Biochemist: Which surface of the target, a DUF1801 domain-containing protein from Undibacterium, does this 73-residue minibinder cover?

Structural biologist: A patch of strands and neighbouring loops and helices, mixing hydrophobic side chains with several lysines. The structures, and every verdict on whether binding rises, falls or holds, come from computation rather than measurement.

Biochemist: Here is the target: MAASKNPTLSSFEAVFALASEEQRPIVEALHQKILSVHPGAYMLAWPKQGIVSYGFGPRKMLDHYAYIGIQAKHTNLGFYRGTSLSDPAVLLEGTGKSLRHVKISTLAQVASPSVLALLKNAIAAQSTHAKSEA

And the starting binder: MSIKEQIKEVVRNFYKENPGSDDTDELERRFEELIEKSSEEDRDIVERYLRKAFSFIFSSDDPARSFFAHIDQ

Folding the sequences together gives this model.
Amino acid sequence: MAASKNPTLSSFEAVFALASEEQRPIVEALHQKILSVHPGAYMLAWPKQGIVSYGFGPRKMLDHYAYIGIQAKHTNLGFYRGTSLSDPAVLLEGTGKSLRHVKISTLAQVASPSVLALLKNAIAAQSTHAKSEA
Amino acid sequence: MSIKEQIKEVVRNFYKENPGSDDTDELERRFEELIEKSSEEDRDIVERYLRKAFSFIFSSDDPARSFFAHIDQ
């Protein structure tokens, strides 16, 4: 499987359309929160897998910092370099070498200061990482 | 060897060589090699399991375990 070769802003809409009625407000809120911190985010989408990815350039493993993943009963807010993020609220889950995620089931979780802090820190760190890798 | 067994070997070797790997570019590369060697009818099966393996890396607390539980059903 390959990511879309020509990602567009409409790629979020294709993923959003696959979310259940229950998940759609959460997916939209996460998307808007990411854009509130990083208005010019470079986006990739895998509609068949229910994933939208956010970064500073086209290379997902090198340039991206976060993703939204739609699951059957929750939505993941994922972080490509989650093992490097300060997480005093212990929100991050996962066993990968780098990837971690937060399982989001409520709008209150989207609104939490701890989630915003993870996002801001991931974006700031990736901005520095993307410049040195370019 | 059946196509499912070949898929399992690809995923097994991916995680054996790098325990806990989340390198989706390398995962895709290994699956593409299998797709190139596969018949047209098997390619759809391989692609579906690639999408599953890819998705588990992003979604599961334990992607390797999740994948093998899924393909072994």

The binder's Glu28, in helix 2, forms a salt bridge with the target's Lys60. What does swapping Glu28 to Gln do to the interaction?

Structural biologist: It loosens it, by prediction, and no reliable pose emerges. Losing the charge that pairs with Lys60 is the likely cost.

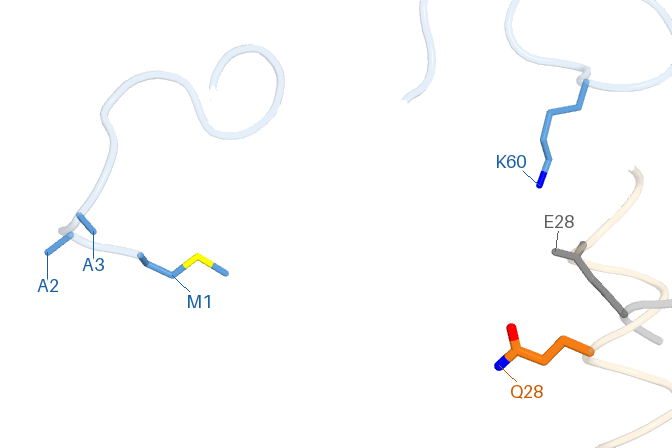
Glu28 to Gln near the target's Lys60, with the old side chain gray, the new one orange and target residues blue. Here and below, any dashes link polar atoms that lie close in one sampled model; some don't hold up in repeat predictions, and the text doesn't count them.

Biochemist: The binder's Asp25 also pairs with the target's Lys60 and rests against Met61. Is binding better after Asp25 to Glu?

Structural biologist: No, it's predicted to be worse, with the pose uncertain. The charge is unchanged, so the extra length probably fits poorly.

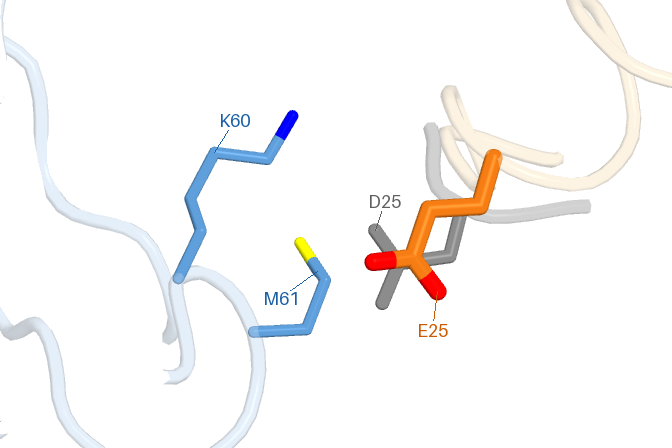
Asp25 to Glu beside the target's Lys60 and Met61.

Biochemist: Phe54, in helix 3, lies against the target's Met1, Trp46, Ile51 and Lys60. True or false: Phe54 to Ile would boost affinity.

Structural biologist: False; predicted affinity drops, and the binder has no clear placement. A branched side chain may not replace a broad, flat ring.

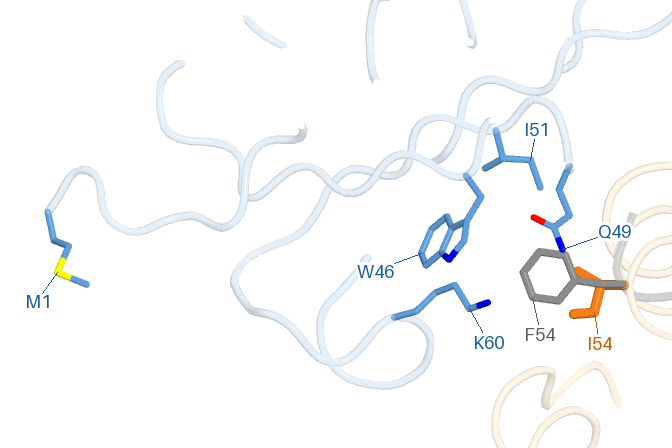
Phe54 to Ile among the target's Trp46, Ile51 and Lys60.

Biochemist: Asp22 hydrogen-bonds to the target's backbone from Lys97 to Leu99, while Phe58 nestles against its Ile51, Tyr67, Tyr80 and Leu99. Can a variant with Asp22 to Thr and Phe58 to Tyr out-bind the start?

Structural biologist: No, it falls far short in the prediction, without a dependable pose. Threonine may lose the backbone grip, or tyrosine's hydroxyl may crowd a greasy site; either could be responsible.

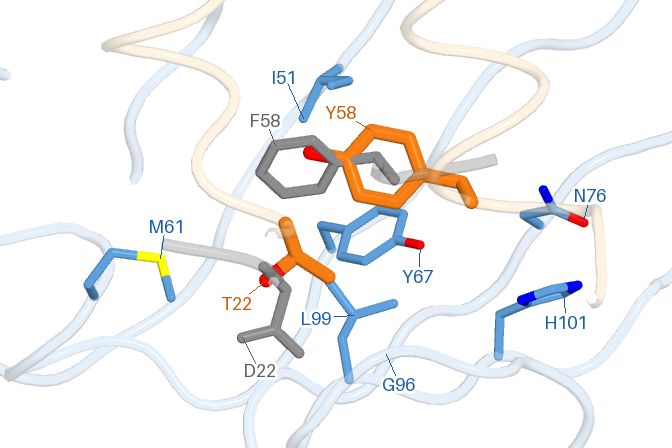
Asp22 to Thr and Phe58 to Tyr, with the target's Ile51, Tyr67 and Leu99.

Biochemist: Arg51 contacts the target's Met1, Gln49 and like-charged Lys48. Asp61 sits near its Glu93, bonds to Thr95 and pairs with Lys103. Do Arg51 to Gln and Asp61 to Ser improve complementarity?

Structural biologist: No, modelled binding worsens and the pose is unresolved. Perhaps relieving the repulsions doesn't repay the lost salt bridge.

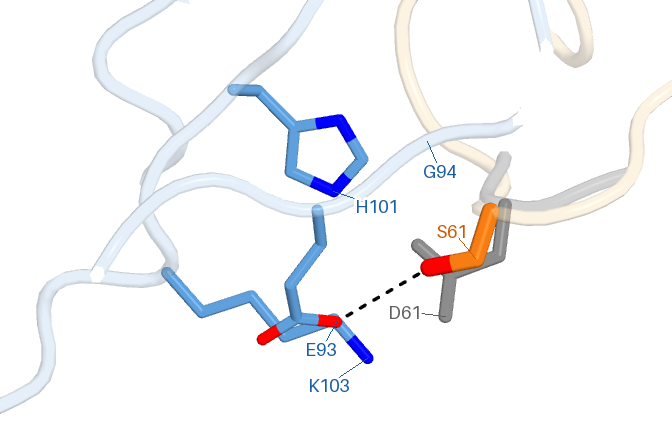
Asp61 to Ser near the target's Glu93 and Lys103.

Biochemist: Would Glu28 to Leu, Phe54 to Tyr and Asp62 to Gly be a step backward? Glu28 and Phe54 both meet the target's Lys60; Asp62 only grazes its Thr95.

Structural biologist: Yes, a large one by prediction, leaving no trustworthy pose. A salt bridge goes and a packed ring gains a hydroxyl, but I can't apportion blame.

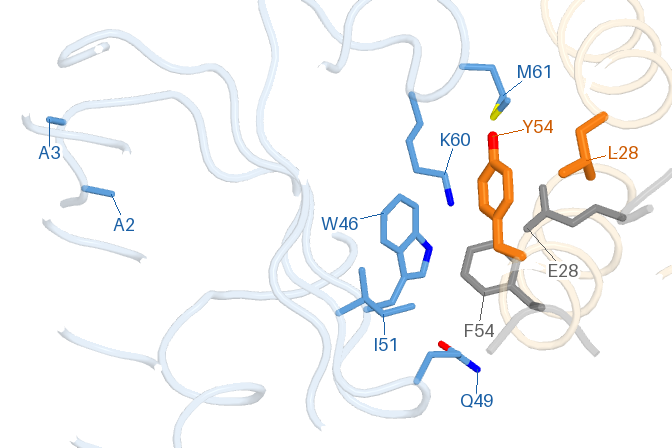
Glu28 to Leu and Phe54 to Tyr near the target's Trp46, Ile51 and Lys60.

Biochemist: Ser55 just brushes the target's Gln49. What does Ser55 to Asp do alongside Asp25 to Glu, at the Lys60 contact?

Structural biologist: The predicted interaction loosens sharply, with no settled pose. That's a bigger loss than Glu25 alone, suggesting that an acid at 55 adds harm.

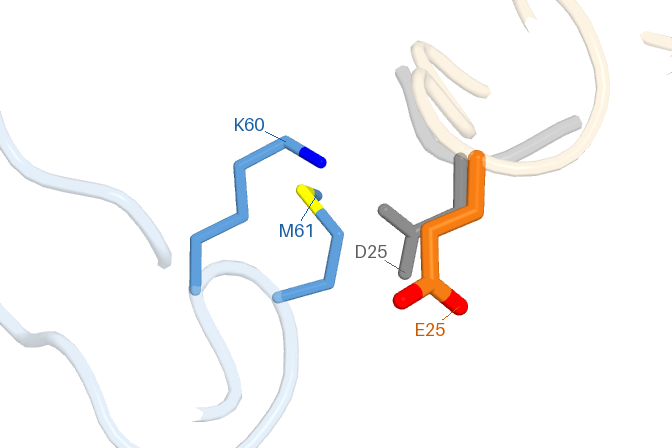
Asp25 to Glu, overlaid on the earlier pose, beside the target's Lys60 and Met61.

Biochemist: Ser59 lightly touches the target's Gln71, Asn76 and His101. Is binding better after Ser59 to Asp plus Glu28 to Gln, which gives up a Lys60 salt bridge?

Structural biologist: Better, yes, as computed; this becomes the best design so far. The pose shifts: Asp59 leans on the target's Gln71 and hydrogen-bonds to His74 and Asn76, while Gln28 meets its Trp46 and bonds to Gln49. Since Gln28 alone lost ground, Asp59 probably drives the gain by reaching polar partners that serine scarcely engaged.

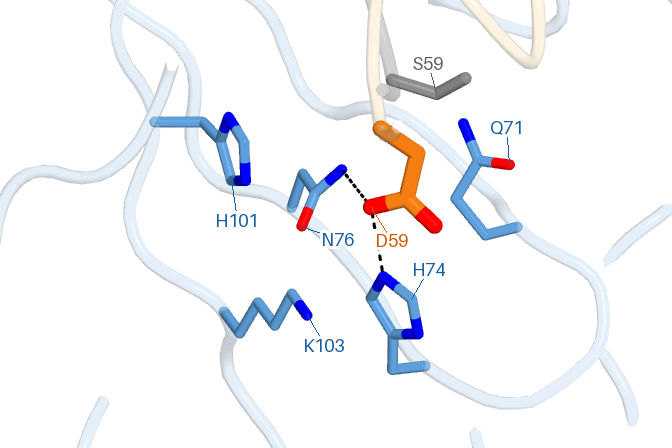
Ser59 to Asp among the target's Gln71, His74 and Asn76.

Biochemist: Now Asp23 skims the target's Met61, Arg51 skims Lys48, and Phe58 contacts Gln49, Ile51, Tyr67 and Leu99. True or false: Asp23 to Leu, Arg51 to His and Phe58 to Asn together raise affinity.

Structural biologist: False; expected affinity plunges, and no convincing pose appears. I suspect small, polar asparagine leaves the hydrophobic site unfilled, though it isn't tested alone.

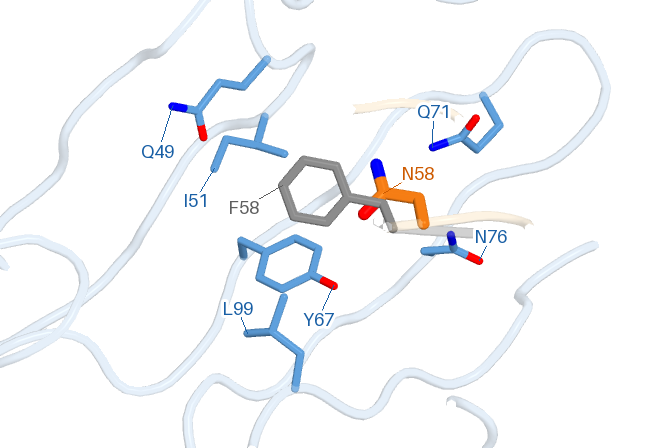
Phe58 to Asn, overlaid on the earlier pose, near the target's Ile51, Tyr67 and Leu99.

Biochemist: Glu32, in helix 2, has no lasting target contact. Can Glu32 to Asp beat the best design so far?

Structural biologist: Yes, it can, by prediction, and we keep it. Asp32 makes no lasting contact here either, so contacts don't explain the gain.

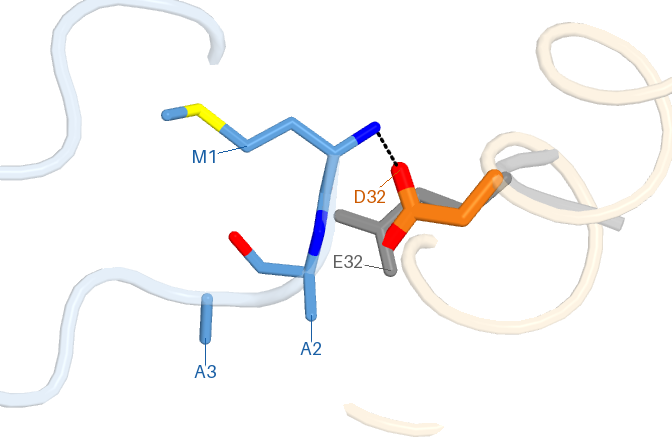
Glu32 to Asp near the target's Met1, Ala2 and Ala3.

Biochemist: Asp25 holds the target's Lys60 and Met61, and Ser55 now hydrogen-bonds to its Gln71. Do Asp25 to Tyr and Ser55 to Glu improve the fit?

Structural biologist: No, computed binding is much worse. Tyr25 finds the target's Trp46 but abandons Lys60 and Met61, and Glu55 hardly reaches Gln71. Both positions seem to suit short polar groups, though the effects are entangled.

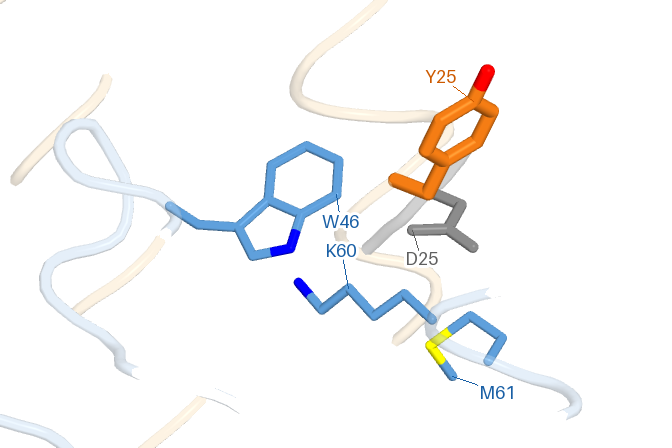
Asp25 to Tyr with the target's Trp46, Lys60 and Met61.

Biochemist: Lys16, in helix 1, stays clear of the target. Would Lys16 to Arg be a setback?

Structural biologist: More like standing still, in the prediction, so Lys16 remains. Arginine keeps the charge and likewise finds no partner.

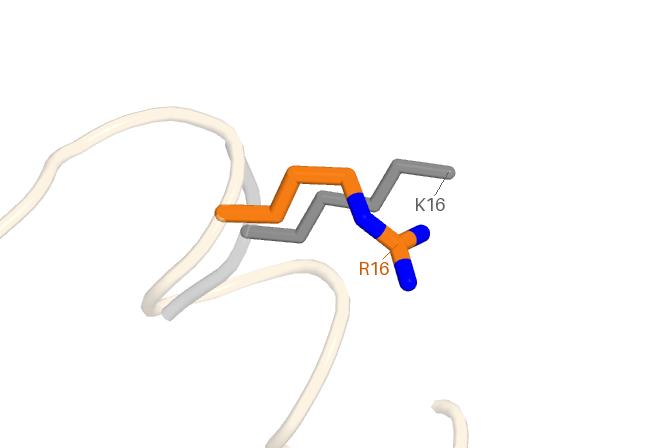
Lys16 to Arg, with no target residue close enough to draw.

Biochemist: What about Asp23 to Asn, at the edge of the target's Met61, with Phe58 to Leu, against its Gln49, Ile51, Tyr67 and Leu99?

Structural biologist: The modelled interaction loosens. Asn23 still skims Met61, but Leu58 retains only Tyr67. That suggests hydrophobicity isn't enough without the ring's reach, although Asn23 may contribute.

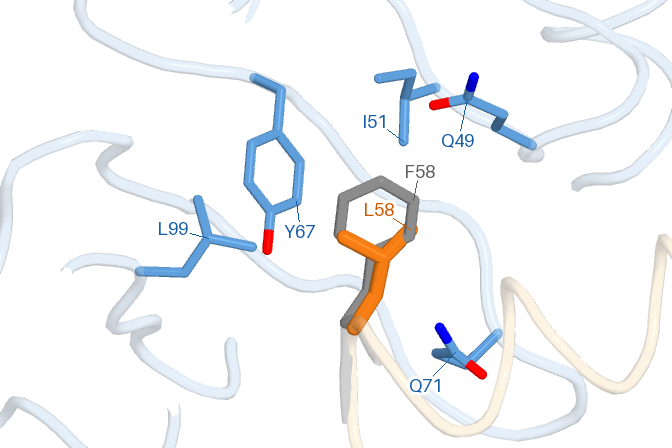
Phe58 to Leu among the target's Gln49, Ile51, Tyr67 and Leu99.

Biochemist: Phe54 now rests on the target's Gln49. Is binding better after Phe54 to Val?

Structural biologist: No, it's predicted to be far worse. Valine still touches Gln49, but the binder shifts and its Asp22 loses hold of the target's Gly96 and Lys97. The ring may brace the whole pose, consistent with isoleucine's loss.

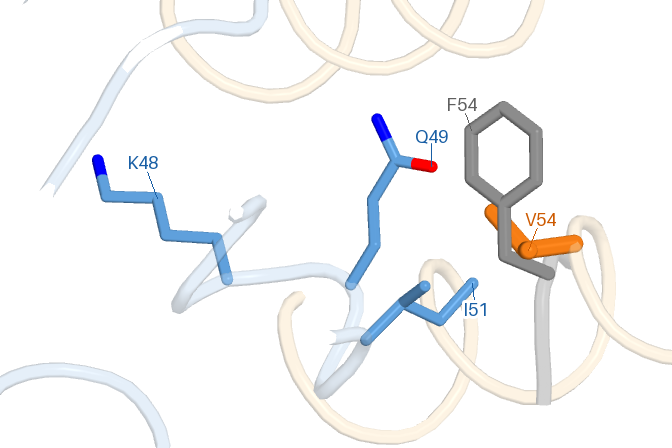
Phe54 to Val beside the target's Lys48, Gln49 and Ile51.

Biochemist: Ser21 grazes the target's Lys97, and Thr24 hydrogen-bonds to its Lys60. True or false: Ser21 to Trp with Thr24 to Phe boosts affinity.

Structural biologist: False; computed affinity falls steeply, and the placement is unreliable. Phenylalanine cannot make that side-chain bond, and either ring could crowd the neighbourhood of Asp22.

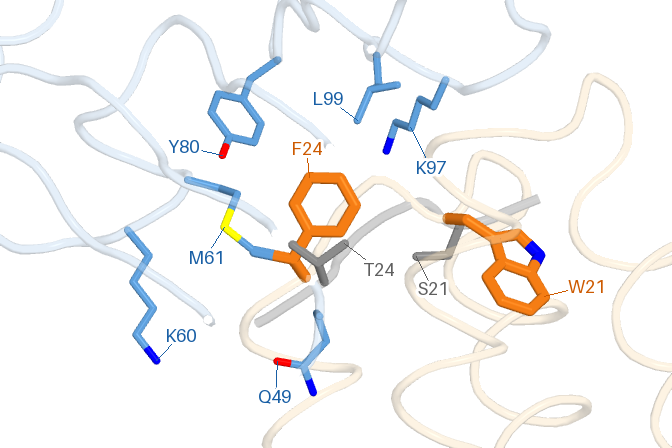
Ser21 to Trp and Thr24 to Phe near the target's Lys60 and Lys97.

Biochemist: Asp44, in helix 3, has no steady partner on the target. Can Asp44 to Ala out-bind the best design so far?

Structural biologist: No, they're predicted to roughly tie, and Asp44 stays. Alanine finds no partner either, so this charge seems unimportant for binding.

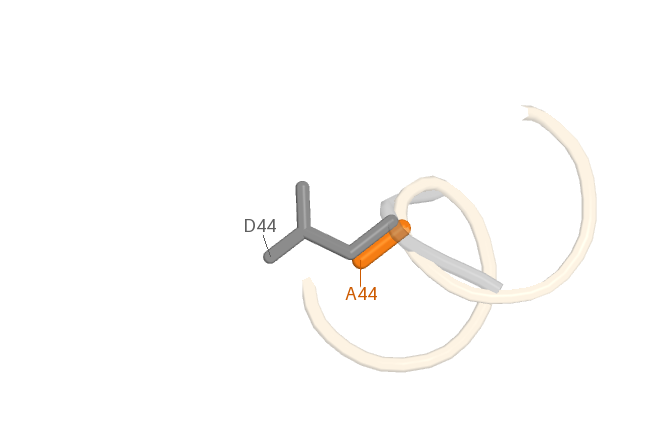
Asp44 to Ala, with no target residue close enough to draw.

Biochemist: Tyr15 and Val46 lack steady target contacts, and Ser21 brushes the target's Lys97. Do Tyr15 to Phe, Ser21 to Gly and Val46 to Ile improve complementarity?

Structural biologist: Yes, predicted binding improves, and all are kept. None steadily touches the target, yet Thr24 gains a bond to its Gln49, Asp25 meets Trp46 and Gln28 meets Lys48, while some hydrogen bonds elsewhere disappear. Altered internal packing or loop flexibility might be responsible; no swap can claim sole credit.

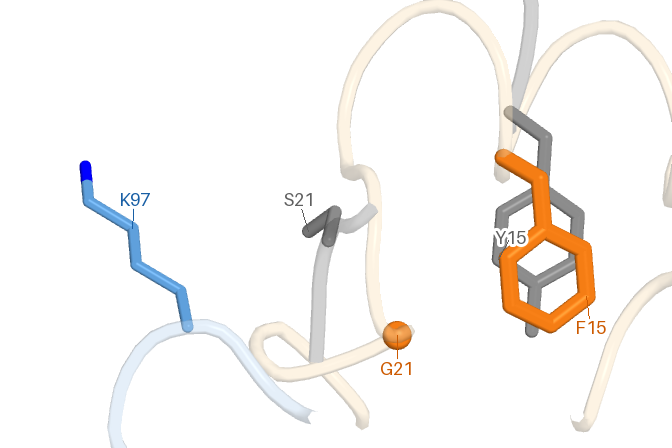
Tyr15 to Phe and Ser21 to Gly, with the target's Lys97.

Biochemist: Which design comes out best overall?

Structural biologist: That one, with a confident modelled interface and far better predicted binding than the start. It carries Tyr15 to Phe, Ser21 to Gly, Glu28 to Gln, Glu32 to Asp, Val46 to Ile and Ser59 to Asp: MSIKEQIKEVVRNFFKENPGGDDTDELQRRFDELIEKSSEEDRDIIERYLRKAFSFIFDSDDPARSFFAHIDQ

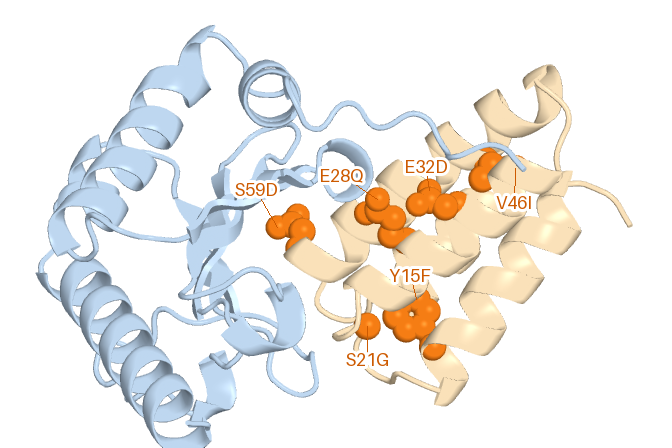
The final complex, with the target pale blue, the binder pale orange and side chains changed from the start as orange spheres.

Biochemist: So what does this target want from a binder?

Structural biologist: The predictions favor phenylalanines at binder positions 54 and 58, the first against the target's Lys48 and Gln49, the second against Gln49, Ile51 and Tyr67. Around them they favor short acids: Asp22 for the target's backbone from Lys97 to Leu99, Asp25 for Lys60, Asp59 for His74 and Asn76, and Asp32, which ends up paired with Lys48. Neutral polar groups complete the interface: Thr24 bonds to the target's Gln49 and Lys60, Ser55 to Gln71, and Gln28, favored alongside Asp59, to Gln49.

They disfavor smaller side chains at 54 and a longer one at 25. On the weaker evidence of combined swaps, they also argue against replacing Phe58 or Asp22, acids at 55, and bulky rings at 21 and 24.